Mutating a nanobody against a Roadblock/LC7 domain protein

The starting design is a nanobody of 121 residues that sits against a helical surface of a Roadblock/LC7 domain-containing protein from a Candidatus Lokiarchaeota archaeon. Every structure and every effect on binding described here comes from computational prediction, and none has been measured.

The target sequence is: MSKESSEQPVVKNVRLILDEIKKKGNLNGVLFSYKEGSLIADNIEAQLDKSVFSSMCASVLESASSLGKSSGGLKLKKIITELESQIIIILECSDDTFLTLLLNQNSETGKILSNINYYIRKIILLYEQRK

The starting nanobody sequence is: QVQLVESGGGLVQAGGSLRLSCAASGFTISTGIIYWYRQAPGKEREWVAAIAGSTGRTRYADSVKGRFTISRDNAKNTVYLQMNSLKPEDTAVYYCNVFFIGEDNELLDYWGQGTQVTVSA

Here is the predicted structure of the unmutated complex.
């Protein structure tokens, strides 16, 4: 009972938005991270090392951004990694944060992508209110 | 029940100014984040500005920075959007939106009906 009280309220509130994204898209999970790699909030239930995974996604984001710069200064829009039975989508949120979506074959990809910028805006403005 | 009522829209020539109001009832704006969005015909609704009701902290879309100012009056439970140096591309229906976390940790997302802003060349 008392162990849940140590989480900062803003992180709990961000997670509620991640839960809505997960539900609307029928996703495996959502992660919200700093671009330096540290995890802020997630709702992943699968057994994976979340810190390592977050760091790997941050490295992919950095490399993709550099690729855009090398290709004529193009801005990165999103990263889609299509694996055999899973899709990982990485989206910038702010200058120092990003969102990672874990999709499966049953995910509502079109529905979630058409609404994702709305949720990103809510997350960023809520999170920046933490100060 | 939560209600948001926008007002202050109208027809104005380019370079002119308008002030929009969003009067809230059924919740206290000091407890949430209040947003302005707009939607031009045939386009997706886009975010314009936001204010945190508790702190007064503001954020703006790049397309309106320096021209638009969002403010609030917590005593009147009202949010304003002062729009200066209006351009024809600012023509849209402007919506007030509030987002907050309810007592049961539910996400609450309310929208007004919108007010038309038309900027003629």
């Amino acid at each position: 009972m008392s162990k849940e009280s140590s989480e900062q309220p803003v992180v709990k509130n961000v997670r509620l938005i991640l839960d809505e994204i997960k539900k609307k898209g029928n996703l495996n999970g959502v992660l919200f991270s700093y671009k330096e790699g540290s995890l802020i909030a997630d709702n992943i239930e699968a057994q994976l090392d979340k810190s390592v995974f977050s760091s790997m996604c941050a490295s992919v984001l950095e490399s993709a951004s550099s690729l855009g710069k090398s290709s004529g200064g193009l801005k990165l829009k999103k990263i889609i990694t299509e694996l055999e039975s899973q899709i990982i989508i990485i989206l910038e949120c702010s200058d120092d944060t990003f969102l990672t979506l874990l999709l499966n074959q049953n995910s509502e990809t079109g529905k979630i992508l058409s609404n994702i910028n709305y949720y990103i805006r809510k997350i960023i403005l809520l999170y920046e209110q933490r100060k | 029940q939560v209600q948001l009522v926008e007002s202050g829209g109208g027809l104005v020539q380019a370079g002119g100014s308008l002030r929009l109001s969003c009067a809230a009832s059924g919740f206290t704006i000091s407890t949430g984040i209040i947003y302005w969005y707009r939607q031009a015909p045939g386009k997706e609704r886009e975010w314009v500005a936001a204010i945190a009701g508790s702190t007064g902290r503001t954020r703006y879309a790049d397309s309106v920075k320096g021209r638009f100012t969002i403010s609030r009056d917590n005593a009147k439970n009202t949010v304003y959007l002062q729009m200066n140096s209006l351009k024809p591309e600012d023509t849209a229906v402007y919506y007030c939106n509030v987002f907050f976390i309810g007592e049961d940790n539910e996400l609450l997302d309310y929208w007004g009906q919108g007010t038309q802003v038309t900027v003629s060349a």

Residues are numbered sequentially along each chain, without an antibody numbering scheme. The nanobody covers two helical stretches of the target, one from N13 to E20 and the other from Y118 to about Q129. Its CDR3 lies on the first, with I101, N105 and L107 gathered around target L16, while F99 spans target I17 and K122. Along the second, the nanobody's Y37 and W111 rest on target Y118, and its I33, Y35, W47 and R59 surround target L125. Farther along, CDR2 meets target E128 and Q129.

Each round mutates the nanobody and compares the result with the reference, meaning the best design so far. At the outset, that is the starting design.

What does R57Y, in CDR2, do in the first round? It is predicted to be very helpful. The arginine makes a hydrogen bond to the backbone of target E128. The tyrosine also hydrogen bonds to E128, and it lies against L125, E128 and Q129 as well. Nearby, the nanobody's Y35 picks up target R121 and its A50 picks up L125, although its Y37 slips off Y118. The likely advantage is that a flat, rigid ring covers the helix surface while keeping a polar group for the glutamate. The R57Y design becomes the reference.

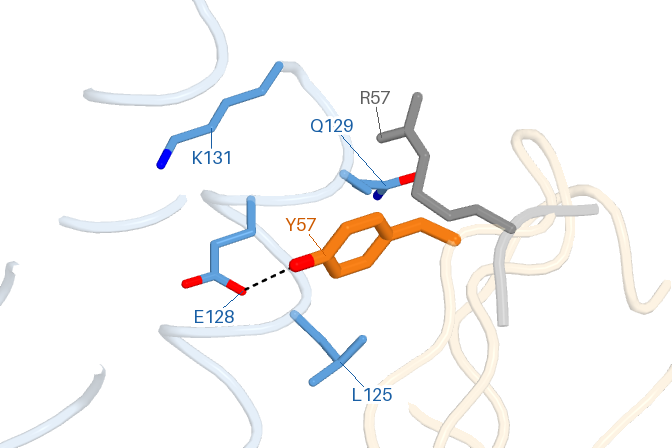
R57Y is shown with target L125, E128, Q129 and K131, with the old side chain gray, the new one orange and target residues blue, as in all the close-ups. In every panel, a dashed line is a polar contact in that particular model; only those that persist from model to model count as bonds in the text.

How does the design respond to Y35W, in CDR1? This mutation is predicted to be very harmful. In the reference, Y35 rests against target R121 and K122, whose long side chains offer carbon surface beneath their charged tips. With tryptophan, the complex can no longer be modelled with confidence, so there are no new contacts to inspect. The double ring may be too large for this spot. The reference keeps Y35.

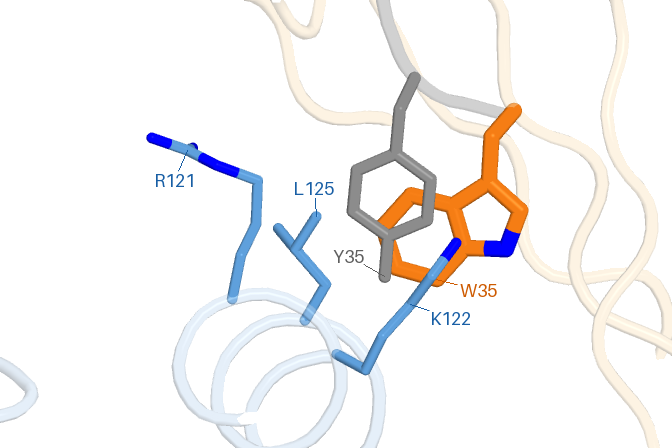
The Y35W mutation is shown beside target R121, K122 and L125.

What happens with Y57L? A strongly harmful effect is predicted. The tyrosine's contacts with target L125, E128 and Q129 give way to an uncertain placement of the whole nanobody. Leucine is hydrophobic, but it is shorter than either tyrosine or the original arginine, and its side chain cannot hydrogen bond to E128. Reach and a polar tip both seem to matter here, and Y57 stays.

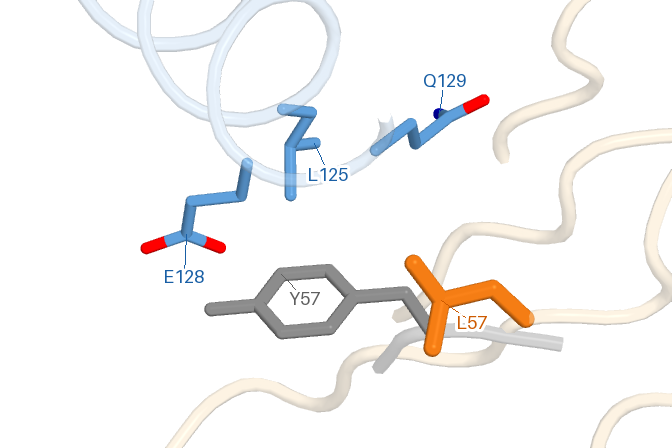
Y57L is shown with target L125, E128 and Q129.

Next comes I33K, in CDR1: what is its effect? It is predicted to be very harmful. In the reference, I33 sits on target L125 and L126, a hydrophobic patch on the helix, whereas the lysine variant has no dependable binding geometry. A charged amine pressed against leucines would give up water with nothing to pair with, which plausibly accounts for the loss. The mutation is dropped.

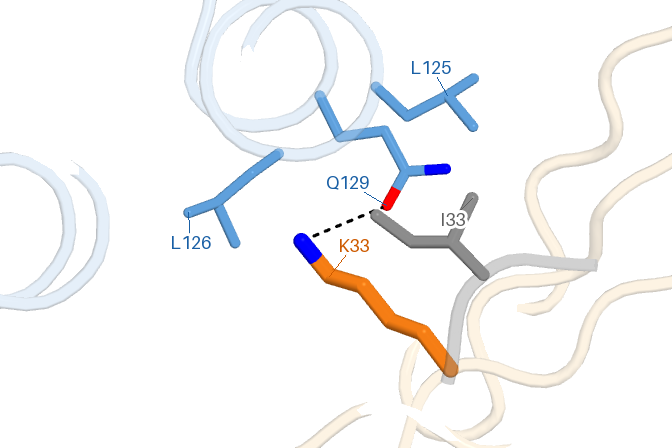
I33K is shown next to target L125, L126 and Q129.

How does A52Y, in CDR2, fare? It is predicted to be harmless, leaving the design about level with the reference. Alanine touches target Q129, while tyrosine lies on both Q129 and L125 and hydrogen bonds to the L125 backbone. The nanobody's Y37 also regains target Y118 and forms a hydrogen bond to K122. Against this, its A50 and Y57 lose contact with L125, and its I33 loses L126. The new ring seems to take over surface that its neighbors already cover, so gains and losses may cancel. A52 is retained.

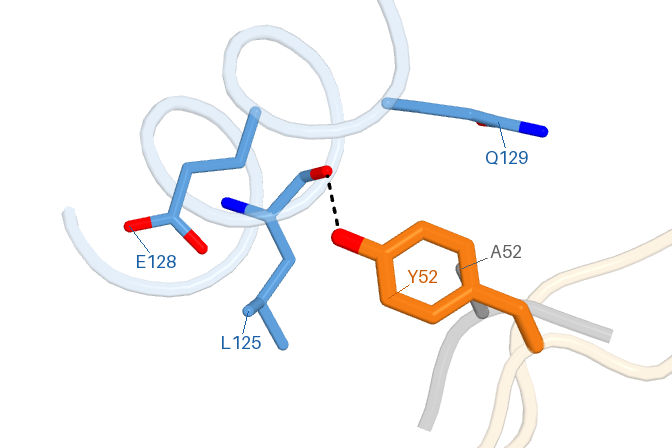
A52Y is shown with target L125, E128 and Q129.

What about Y57D? The prediction is that it is very harmful. The ring that covers target L125, E128 and Q129 is gone, along with its hydrogen bond, and no reliable complex emerges. Aspartate is short and would bring a negative charge close to E128. Together with the leucine result, this suggests that neither polarity nor hydrophobicity alone is enough at position 57. The reference is unchanged.

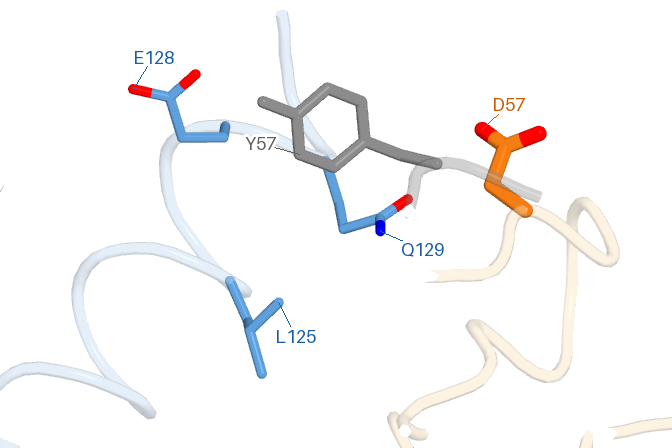
Y57D is shown against target L125, E128 and Q129.

Turning to CDR3, what does L107Y do? It is predicted to be severely harmful. L107 nestles against target L16, I17 and E20, and with tyrosine in its place the nanobody's position becomes uncertain. A branched aliphatic side chain is a natural partner for leucine and isoleucine, and a longer, stiffer ring probably cannot settle into the same space. L107 remains.

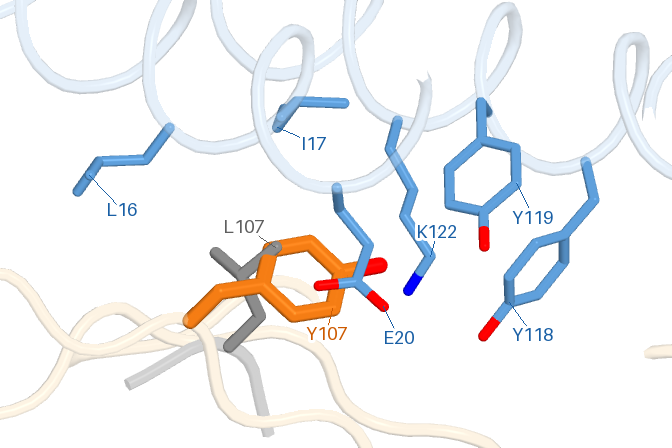
L107Y is shown among target L16, I17, E20, Y118, Y119 and K122.

What follows from A50W, in CDR2? This is predicted to be very harmful. The methyl group of A50 touches target L125, and the tryptophan variant yields no convincing complex. If so small a side chain already reaches the target, there is probably little room for a large one. The reference keeps its alanine.

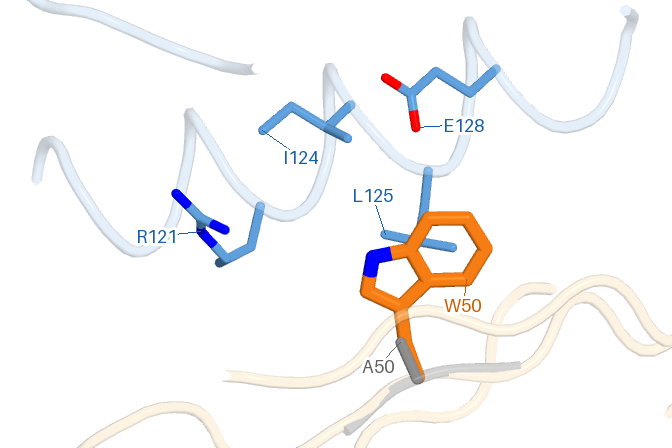
The A50W variant is laid onto the reference's pose, with target R121, I124, L125 and E128 drawn.

How does I101T, in CDR3, turn out? It is predicted to be strongly harmful. I101 lies against target N13 and L16, but the threonine variant cannot be placed on the target with confidence. Threonine keeps the branched shape while being smaller and carrying a hydroxyl, so the likely cost is hydrophobic cover for L16. I101 is kept.

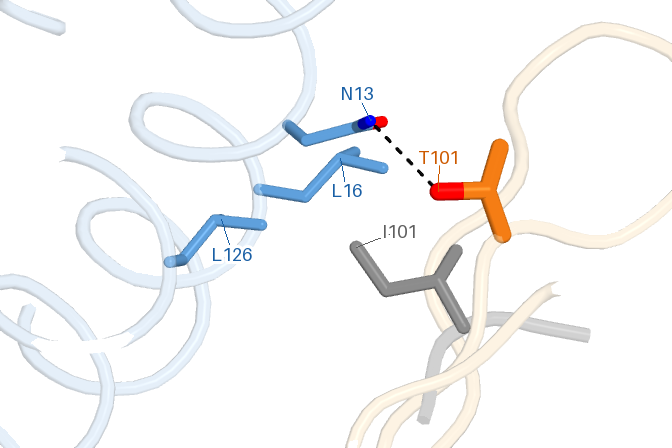
I101T is shown with target N13, L16 and L126.

What is the result of A50L? The mutation is predicted to be very harmful. Alanine's contact with target L125 is replaced by a doubtful docking arrangement. Leucine would be a good chemical match for L125, so with tryptophan giving the same outcome, size is the more likely problem. A50 stays in the reference.

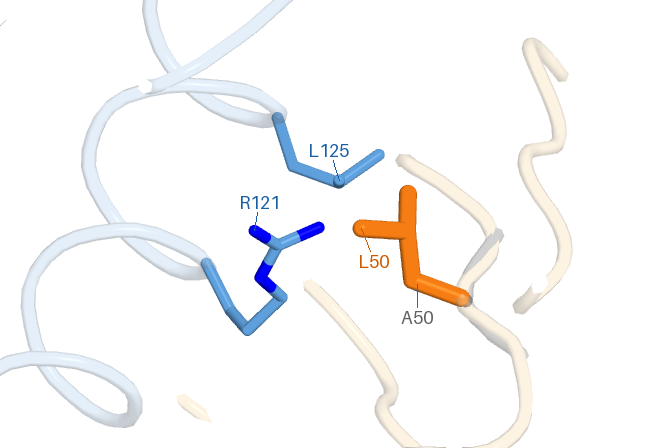
The A50L variant is superimposed on the reference's pose, beside target R121 and L125.

What does S54I, in CDR2, bring? A very harmful change is predicted. The serine hydrogen bonds to target Q129, and the isoleucine variant has no trustworthy bound structure. Isoleucine removes the hydroxyl and adds hydrophobic bulk at a polar edge of the site, and either could be responsible. The serine is retained.

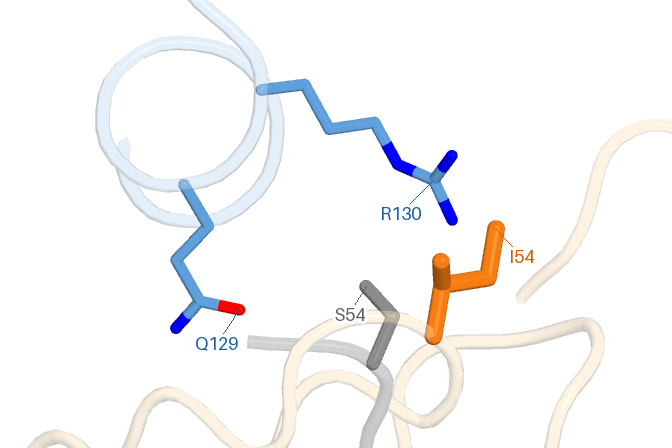
S54I is shown near target Q129 and R130.

How does I33L compare with the reference? It is predicted to be helpful. Leucine sits on target L125 and L126 just as isoleucine does, so the contacts at this position do not explain the gain. The differences lie elsewhere: the nanobody's Y35 gains a hydrogen bond to the backbone of target R121, and its Y37 and D109 settle against Y118, while its R59 leaves L125 and its L107 leaves I17. Moving the side chain's branch point may let the nanobody seat a little differently while preserving the hydrophobic character that lysine lacks. R57Y/I33L becomes the reference.

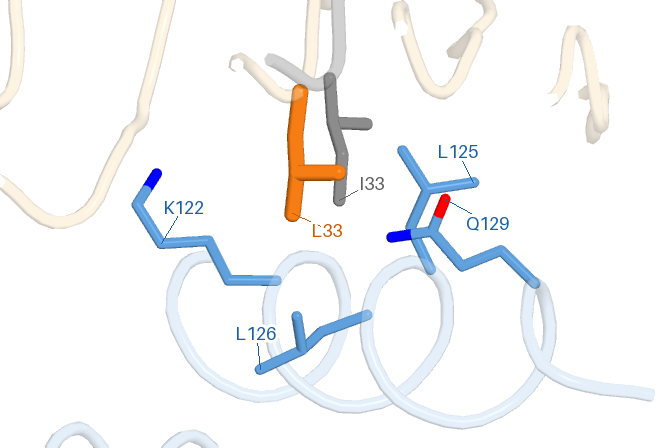
I33L is shown with target K122, L125, L126 and Q129.

What happens when the mutation is A52H? It is predicted to be harmful. Where alanine touches target Q129, histidine contacts both L125 and Q129 and hydrogen bonds to the glutamine. New hydrogen bonds also run from the nanobody's Y35 to the backbone of target K122, and from its N105 to target K12. However, its S54 and T55 both lose their hydrogen bonds to Q129. Since tyrosine is tolerated here in the earlier reference, bulk alone is an unlikely cause, and histidine may instead be displacing the loop's existing hold on Q129. The reference keeps A52.

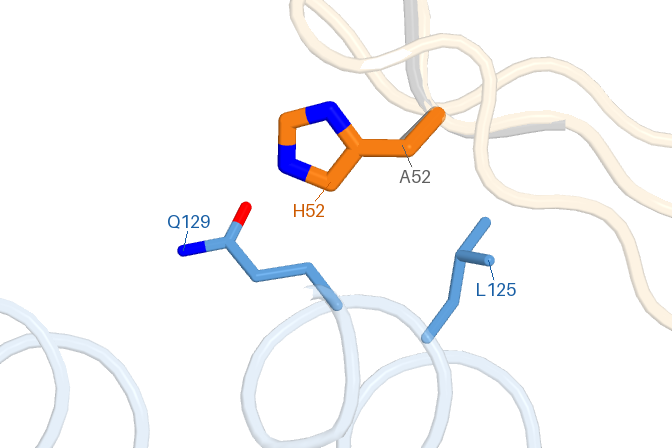
A52H is shown beside target L125 and Q129.

What is the effect of Y35F? This mutation is predicted to be helpful. Phenylalanine keeps the tyrosine's contacts with target R121, K122 and L125 but gives up the hydrogen bond to the R121 backbone. Elsewhere, the nanobody's R45 reaches target Y118, its D109 lets go of Y118, and its R59 loses I124. One reading is that the hydroxyl costs more in crowding or lost water than its hydrogen bond returns. That fits the tryptophan result, since the smallest of the rings tried does best. R57Y/I33L/Y35F is now the reference.

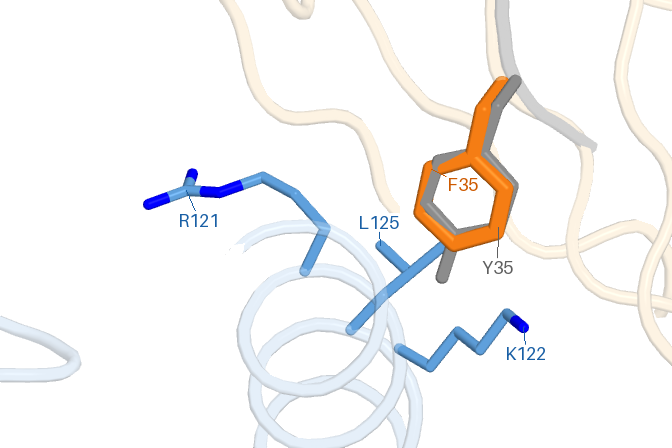
Y35F is shown against target R121, K122 and L125.

And how does I51V, in CDR2, fare? It is predicted to be harmless, with no clear gain or loss. Isoleucine only grazes target L125, and so does valine. Trimming a side chain that contributes so little to the interface would be expected to change little. I51 is left in place.

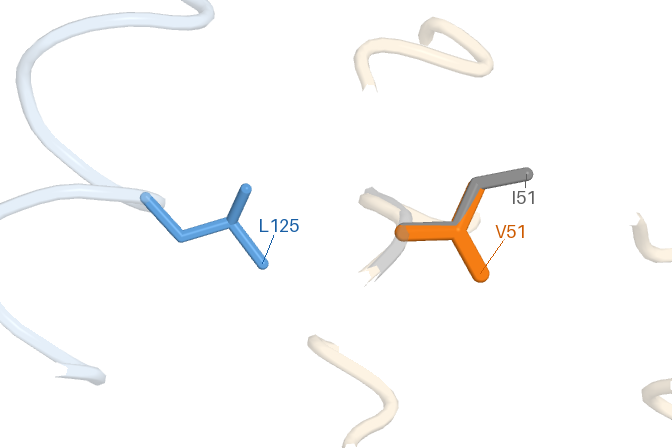
I51V is shown with target L125.

The best design overall is R57Y/I33L/Y35F, which has a confidently modelled interface and is predicted to be a large improvement on the start.

Its sequence is: QVQLVESGGGLVQAGGSLRLSCAASGFTISTGLIFWYRQAPGKEREWVAAIAGSTGYTRYADSVKGRFTISRDNAKNTVYLQMNSLKPEDTAVYYCNVFFIGEDNELLDYWGQGTQVTVSA

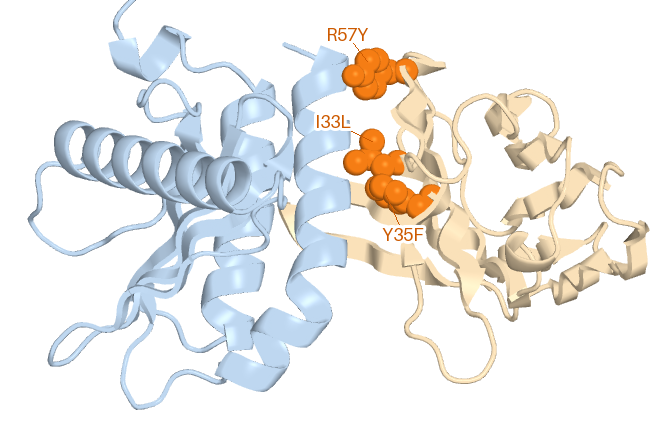
The whole final complex is shown with the target pale blue, the nanobody pale orange and the side chains that differ from the start as orange spheres.

For this target, the predictions favor a closely fitted hydrophobic surface around L125. On the nanobody, that means leucine at 33 against target L125 and L126, phenylalanine at 35 against R121, K122 and L125, and a small alanine at 50. Tyrosine at 57 gives the largest predicted gain, covering the helix while hydrogen bonding to target E128. At the polar edge, small hydroxyl-bearing residues at 54 and 55 suit target Q129, and alanine suffices at 52. On the other helix, the predictions favor the aliphatic I101 and L107 against target L16. The final model also has framework residues resting on target Y118, and salt bridges from the nanobody's R59 to E128 and its D109 to K122, though no round mutates those positions.

The predictions argue against extra bulk at nanobody positions 35, 50 and 107, a positive charge at 33, shorter side chains at 57, a smaller polar one at 101, and changes at 52 or 54 that cost the existing hydrogen bonds to target Q129. An added contact appears to be worth having only when it leaves the neighboring ones well seated.